User: How can a nanobody grip a site where acidic and basic side chains surround a few nonpolar ones, so that covering the greasy parts risks stripping water from charges? The target is a bacterial DUF2703 domain-containing protein.

Target sequence: MKTIAICWKRLIDGQDRTCPRCDITGETVRSAADQLKKALSELGIEVILKTEALDFPMFSQDPLQSNRIWIGEKPLEEWVGASVGQSPCCDVCADSECRTLSIGDRTFEEIPERLIIQAGLLAAAELFAEEQAGDAR

Starting nanobody: DVQLVESGGGVVQPGGSLRLSCVASGYTSSIKYMGWYRQAPGKEREKVAHIFKSGRISYADSAKGRFTISRDESKNTVYLQMNSLRPEDTAAYYCRASGSDDGETYWGQGTLVTVSS

Backbone model:
């Protein structure tokens, strides 16, 4: 059975709070993972969603780790050809800026569900291509 | 196109209560979540509460235990019940809606809440 892991990391402070962008993205990543599970199950692909918390010390070292999504071995931005940026966001993040994604002239502070679905479908296609070539990468 | 109209703001004494309403109209089937934000003079807009189509609710720490968000889906209306109001709750309160798949965000024009001693 083939497996696609979707990993989502976000800052959670000592009071179990996350920023509003991560709160919203959490809903979209869960919805997208559920849709991908349904769509890919008939193709022998298991989709696994893993959510990971960053504490504030880890966040402070690299704030752009927060709200980052990995599909398999690649981050979302690589799958969809997006650029990573940042913008001011919330008090949970202190004075740090929060991650954004840009595609063309569109900038997303919250990750749209459709981008996660697109990346999952591309990962599935890559997985089949690697299997046919005899390369397990 | 989604339009949001807030109501229920006003002037109250500390310890008082208000109930805000936000009515959504237009292409409401695209909405994946709604919420309340607030902006005090000279400060950045901050989240108060989110309510998602899934039924999940999240609150800002400043709202927990005092504010309750709820939804009447038959009326496309979201409420914010605000109890035990404090002077620091004085702000313009904005309703927000968003469709998660397109990233489009809709805001109401706001309703003013003043808590004065």
């Amino acid at each position: 059975m083939k497996t696609i892991a979707i990993c989502w990391k976000r800052l959670i402070d000592g009071q179990d709070r996350t920023c509003p962008r991560c709160d919203i993205t959490g809903e979209t990543v869960r919805s997208a993972a559920d849709q991908l599970k349904k769509a890919l199950s008939e193709l022998g692909i298991e989709v696994i969603l893993k959510t990971e918390a960053l504490d504030f010390p880890m966040f402070s070292q690299d704030p752009l780790q927060s709200n980052r999504i990995w599909i398999g071995e690649k981050p979302l931005e690589e799958w969809v050809g997006a650029s990573v940026g940042q913008s001011p966001c919330c008090d949970v993040c202190a004075d740090s800026e929060c991650r954004t994604l840009s595609i063309g002239d569109r900038t997303f502070e919250e990750i749209p569900e459709r981008l996660i679905i697109q990346a999952g479908l591309l990962a599935a296609a890559e997985l089949f291509a690697e299997e046919q070539a005899g390369d397990a990468r | 196109d989604v339009q949001l109209v807030e109501s229920g703001g006003g002037v109250v004494q500390p310890g008082g209560s208000l109930r805000l309403s936000c009515v959504a109209s237009g292409y409401t089937s695209s909405i994946k979540y709604m919420g309340w934000y607030r902006q005090a003079p000279g400060k950045e807009r901050e989240k108060v509460a989110h309510i998602f189509k899934s039924g999940r609710i999240s609150y800002a720490d400043s709202a927990k235990g005092r504010f309750t968000i709820s939804r009447d889906e038959s009326k496309n209306t979201v409420y914010l019940q605000m109890n035990s109001l404090r002077p620091e709750d004085t702000a313009a309160y904005y309703c927000r809606a968003s469709g998660s798949d397109d990233g489009e965000t809709y805001w109401g024009q706001g309703t003013l809440v003043t808590v004065s001693s």

Advisor: In general, it must match the shape while giving any buried charge a partner. All structures and binding outcomes here are computed, not measured.

User: The first trial puts asparagine in place of the binder's Phe52, which rests against target Asp23, Ile24 and Glu27, and arginine in place of Ser58, which hydrogen-bonds to target Asp23. Is this CDR2 variant predicted to bind less well than the start?

Advisor: Yes, far less well. Its position on the target is uncertain, and this trial cannot separate the two mutations. The start remains the working design.

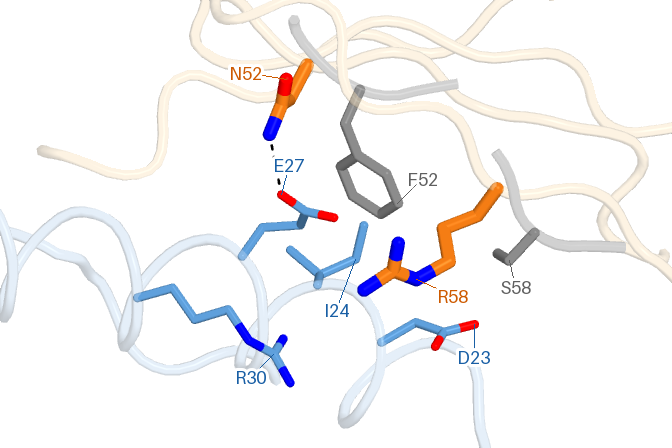
Asparagine in place of Phe52 and arginine in place of Ser58 (old gray, new orange), with target Asp23, Ile24, Glu27 and Arg30 (blue). Throughout, dashed lines are the polar contacts of just the one model drawn; the text goes by what most predictions agree on, which may be fewer bonds.

User: In CDR3, Arg96 forms a salt bridge with target Glu110. With tryptophan in its place, does the modelled binder hold on any differently?

Advisor: Yes, it is predicted to lose some hold. No reliable placement emerges, but tryptophan cannot replace the charge pairing, which probably matters. Arg96 stays.

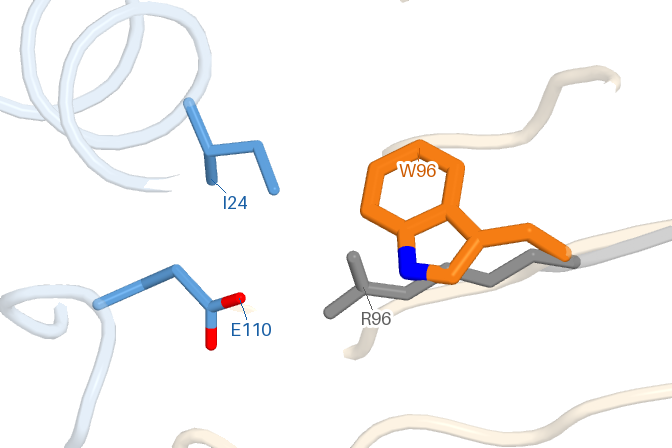
Tryptophan in place of Arg96, with target Ile24 and Glu110.

User: Tyr33 in CDR1 lies against target Ile24. Does predicted binding survive intact with arginine in its place?

Advisor: No, it weakens sharply, so Tyr33 stays. The new contacts are unresolved; an aromatic ring presumably suits the nonpolar isoleucine better than a charge does.

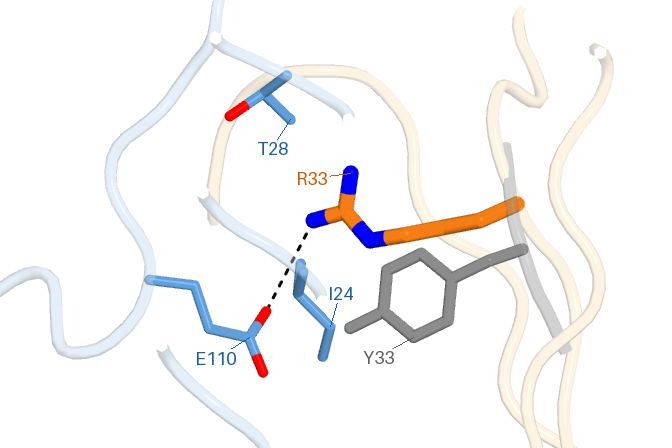
Arginine in place of Tyr33, with target Ile24, Thr28 and Glu110.

User: Back at the ring touching target Asp23, Ile24 and Glu27, does asparagine in place of Phe52 alone make the modelled association less stable?

Advisor: Yes, much less stable in the prediction, with no dependable bound arrangement. This mutation is damaging by itself, probably because a small amide cannot cover the same surface. Phe52 stays.

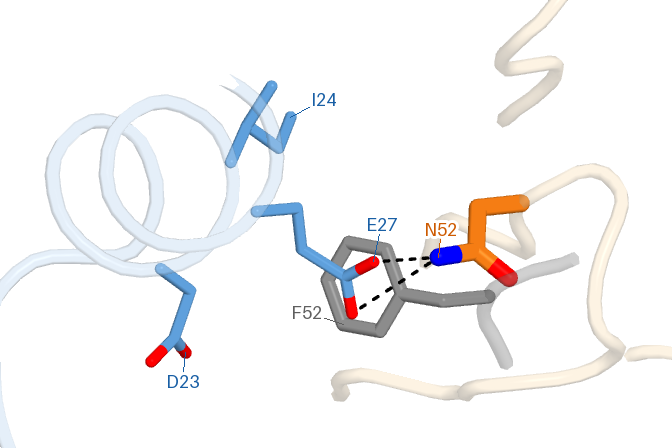
Asparagine in place of Phe52, with target Asp23, Ile24 and Glu27.

User: Arg56 in CDR2 forms salt bridges with target Asp23 and Glu27, and the backbone of Asp101 in CDR3 hydrogen-bonds to target Arg114. With tyrosine in place of Arg56 and tryptophan in place of Asp101, is predicted binding stronger or weaker?

Advisor: Stronger, by prediction, and both enter the working design. Tyr56 leans on target Glu27, while Trp101 covers target Glu113, Arg114 and Ile117 and bonds backbone to backbone with that arginine. Binder Asp61 also gains a salt bridge to target Arg17. The indole's packing plausibly outweighs the lost bridges, though neither mutation is isolated.

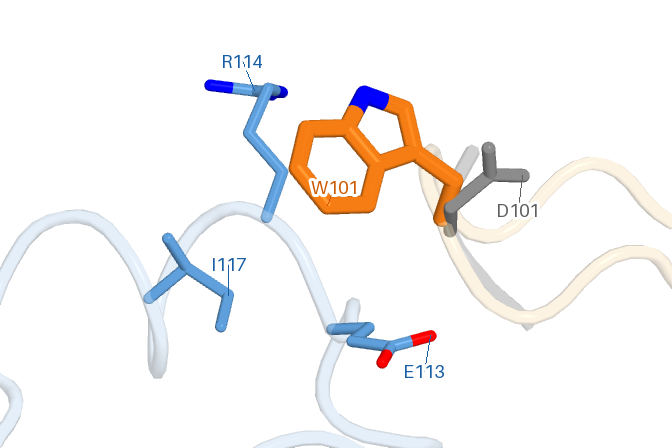
Tryptophan in place of Asp101, with target Glu113, Arg114 and Ile117.

User: Take asparagine in place of that Trp101, plus isoleucine in place of Thr105, a CDR3 residue grazing target Glu110. Is it true that predicted binding would be unaffected?

Advisor: No, it is expected to drop steeply, and neither is kept. The variant cannot be placed with confidence. Losing the indole's broad surface is a likely cause, but Ile105 may contribute.

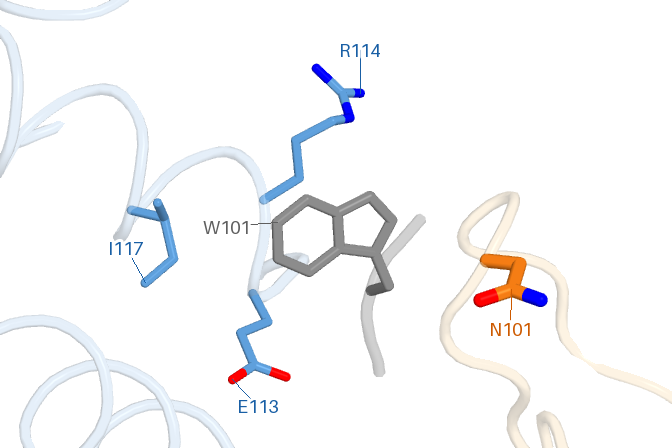
Asparagine in place of Trp101, overlaid on the earlier design's pose, with target Glu113, Arg114 and Ile117.

User: Next come arginine in place of Tyr56, which leans on target Glu27, and alanine in place of Ser100, which hydrogen-bonds from CDR3 to target Glu113. Is this variant predicted to bind less well than the working design?

Advisor: No, it is predicted to bind better, and both carry forward. Arg56 again bridges target Asp23 and Glu27, despite the like charge of target Arg30 nearby. Ala100 keeps the backbone bond to target Glu113. Restored charge pairing may explain the gain, though alanine could share the credit.

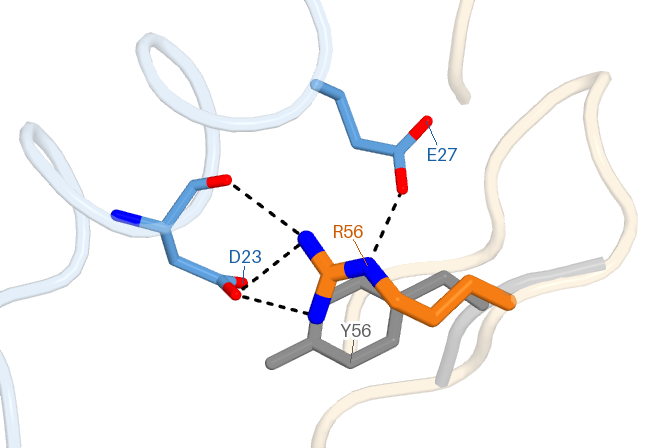
Arginine in place of Tyr56, with target Asp23 and Glu27.

User: Phe52 sits on target Asp23, Ile24 and Glu27, and Glu104 in CDR3 pairs with target Arg106. With tryptophan in place of Phe52 and tyrosine in place of Glu104, does the modelled hold change?

Advisor: Yes, much of the predicted hold is lost, so both are dropped. No trustworthy complex shows why. Tryptophan may be too bulky here, but its effect is not isolated.

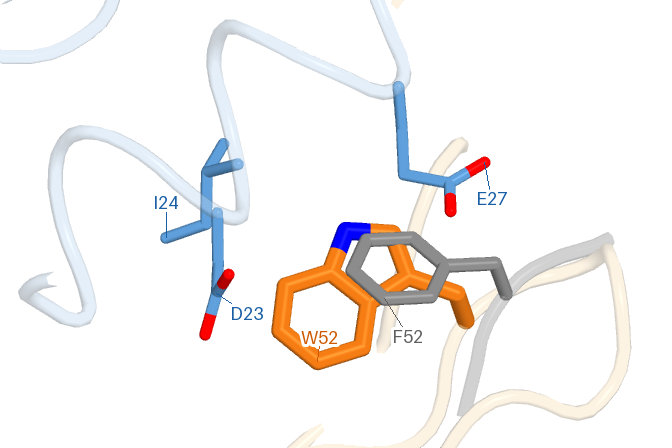
Tryptophan in place of Phe52, with target Asp23, Ile24 and Glu27.

User: Gly103 in CDR3 only brushes target Arg106 and Pro112. Does computed binding survive intact with valine in its place?

Advisor: No, it is predicted to weaken, so glycine stays. Valine adds packing against target Glu110 and Pro112, so contacts do not explain the loss. Perhaps the loop needs glycine's backbone freedom.

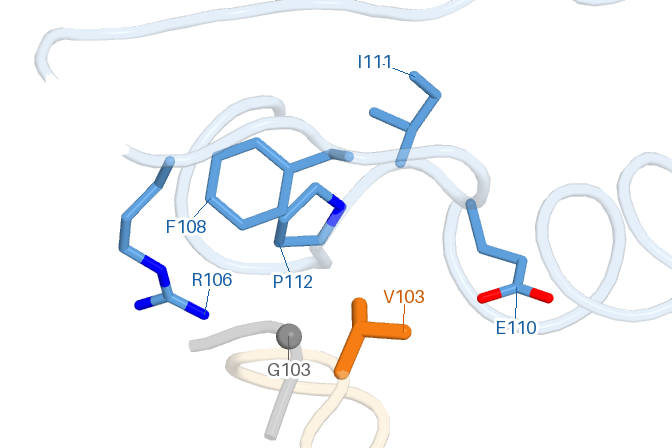
Valine in place of Gly103, with target Arg106, Phe108, Glu110, Ile111 and Pro112.

User: Does phenylalanine in place of Arg56, the partner of target Asp23 and Glu27, make the modelled association less stable?

Advisor: Yes, predicted stability falls, and Arg56 stays. The ring touches target Glu27, but the salt bridges vanish, as does binder His50's hydrogen bond to target Asp23. This acidic patch seems to prefer arginine to a neutral ring.

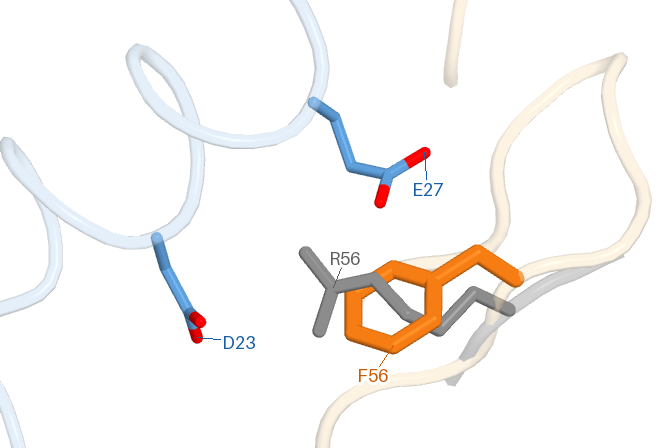
Phenylalanine in place of Arg56, with target Asp23 and Glu27.

User: Ala100 bonds to the backbone of target Glu113, and Glu104 pairs with target Arg106. Do arginine in place of Ala100 and tryptophan in place of Glu104 give a stronger or weaker predicted binder?

Advisor: Far weaker, as modelled, and neither is kept. Arg100 gains a salt bridge to target Glu113 and touches target Thr28, but Trp104 scarcely reaches target Arg106, and binder Ser54 and Arg56 lose hydrogen bonds. The added bulk may shift the binder.

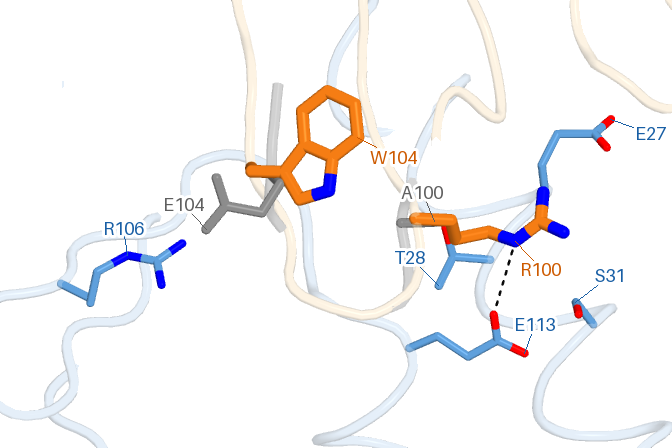
Arginine in place of Ala100 and tryptophan in place of Glu104, with target Glu27, Thr28, Ser31, Arg106 and Glu113.

User: Arg56 bridges target Asp23 and Glu27, while Trp101 covers target Glu113, Arg114 and Ile117. Would lysine in place of Arg56 and aspartate in place of Trp101 leave predicted binding unaffected?

Advisor: No, it is expected to fall greatly, and both are discarded. The bound geometry is unclear. Aspartate lacks the indole's surface and lysine lacks arginine's forked hydrogen-bonding group, so either could be responsible.

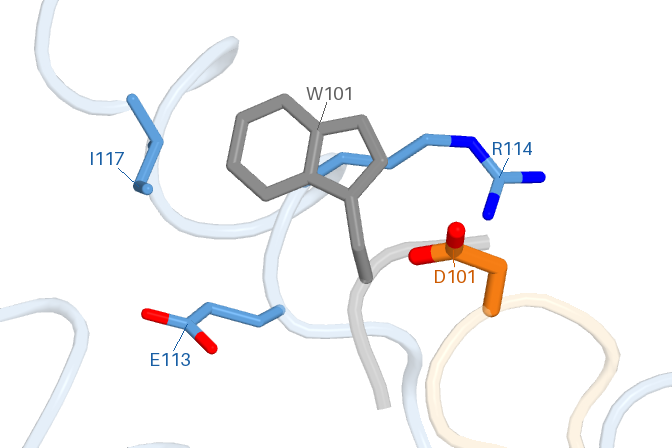
Aspartate in place of Trp101, with target Glu113, Arg114 and Ile117.

User: With threonine in place of Glu104, the partner of target Arg106, is the variant predicted to bind less well?

Advisor: No, about as well in the prediction, and the working design is unchanged. Thr104 makes no lasting contact, and binder Asp102 loses a salt bridge to target Arg114. These charge pairs apparently add little, perhaps because water competes for them.

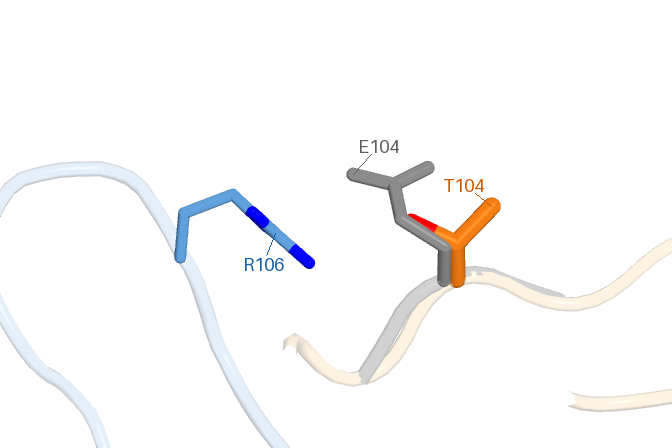
Threonine in place of Glu104, with target Arg106.

User: Lys32 in CDR1 now just skims target Ser31 and Glu113, while Phe52 rests on target Asp23, Ile24 and Glu27. With arginine in place of Lys32 and serine in place of Phe52, does the modelled binder hold on differently?

Advisor: Yes, its predicted hold is far poorer, so neither stays. Arg32 pairs with target Glu113 and Ser52 hydrogen-bonds to target Glu27, but position 52 leaves target Ile24, and Arg56 loses its bonds to target Asp23. The missing ring is the likelier cause, given the earlier asparagine result.

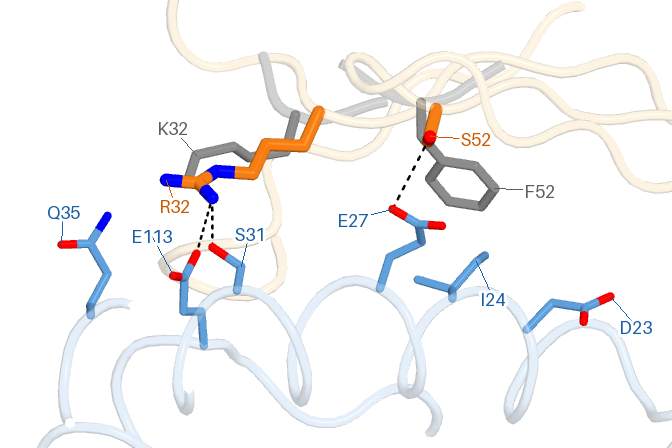
Serine in place of Phe52 and arginine in place of Lys32, with target Asp23, Ile24, Glu27, Ser31, Gln35 and Glu113.

User: Does predicted binding survive intact with leucine in place of Lys32, that same light contact with target Ser31 and Glu113?

Advisor: Yes, and it is predicted to improve greatly, so leucine joins the working design. Leu32 settles against target Glu27 and Thr28. Binder Tyr33 gains packing and a hydrogen bond with target Glu110, and binder Lys53 bonds to target Ser31, although binder Lys47 and His50 lose their bonds to target Asp23. A compact nonpolar side chain probably seats better against this helix.

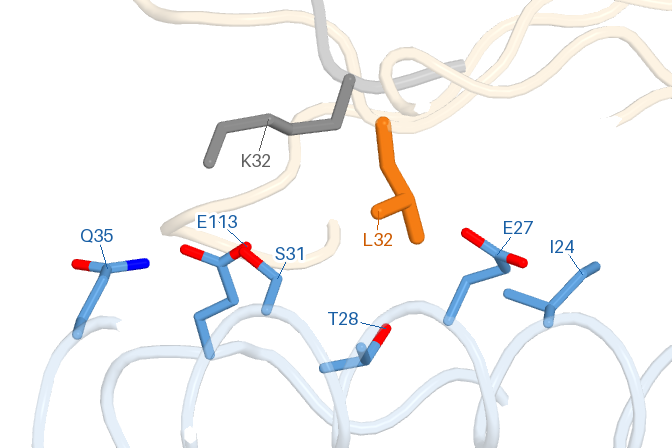
Leucine in place of Lys32, with target Ile24, Glu27, Thr28, Ser31, Gln35 and Glu113.

User: Which design comes out best, and what does this target want?

Advisor: The best carries leucine in place of Lys32, alanine in place of Ser100 and tryptophan in place of Asp101. It is predicted to bind far better than the start, with a confidently modelled interface.

Final sequence: DVQLVESGGGVVQPGGSLRLSCVASGYTSSILYMGWYRQAPGKEREKVAHIFKSGRISYADSAKGRFTISRDESKNTVYLQMNSLRPEDTAAYYCRASGAWDGETYWGQGTLVTVSS

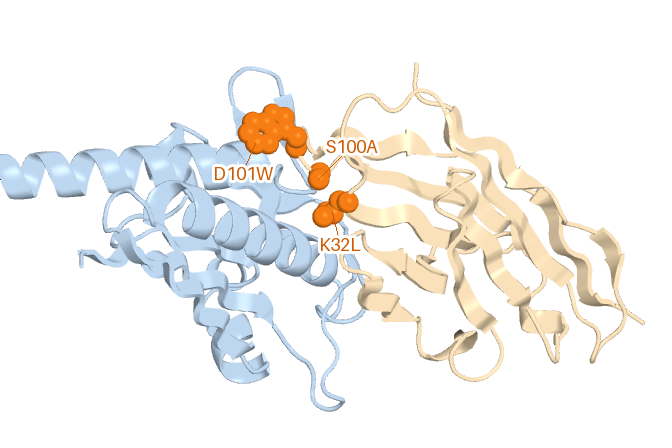
The final complex, with the target pale blue, the binder pale orange and side chains that differ from the start as orange spheres.

The predictions favor nonpolar and aromatic cover on the target's helices: binder Leu32 on target Glu27 and Thr28, binder Tyr33 and Phe52 on target Ile24, and probably binder Trp101 on target Arg114 and Ile117. They also favor binder Arg56 facing target Asp23 and Glu27, and binder Arg96 facing target Glu110. In CDR3, glycine suits position 103 and alanine is at least compatible with position 100, while position 104 tolerates threonine.

They argue against small polar residues at binder position 52, arginine at 33, valine at 103, and trading either paired arginine for an aromatic ring. An added contact alone is a poor guide, since several variants gain one and still lose predicted affinity.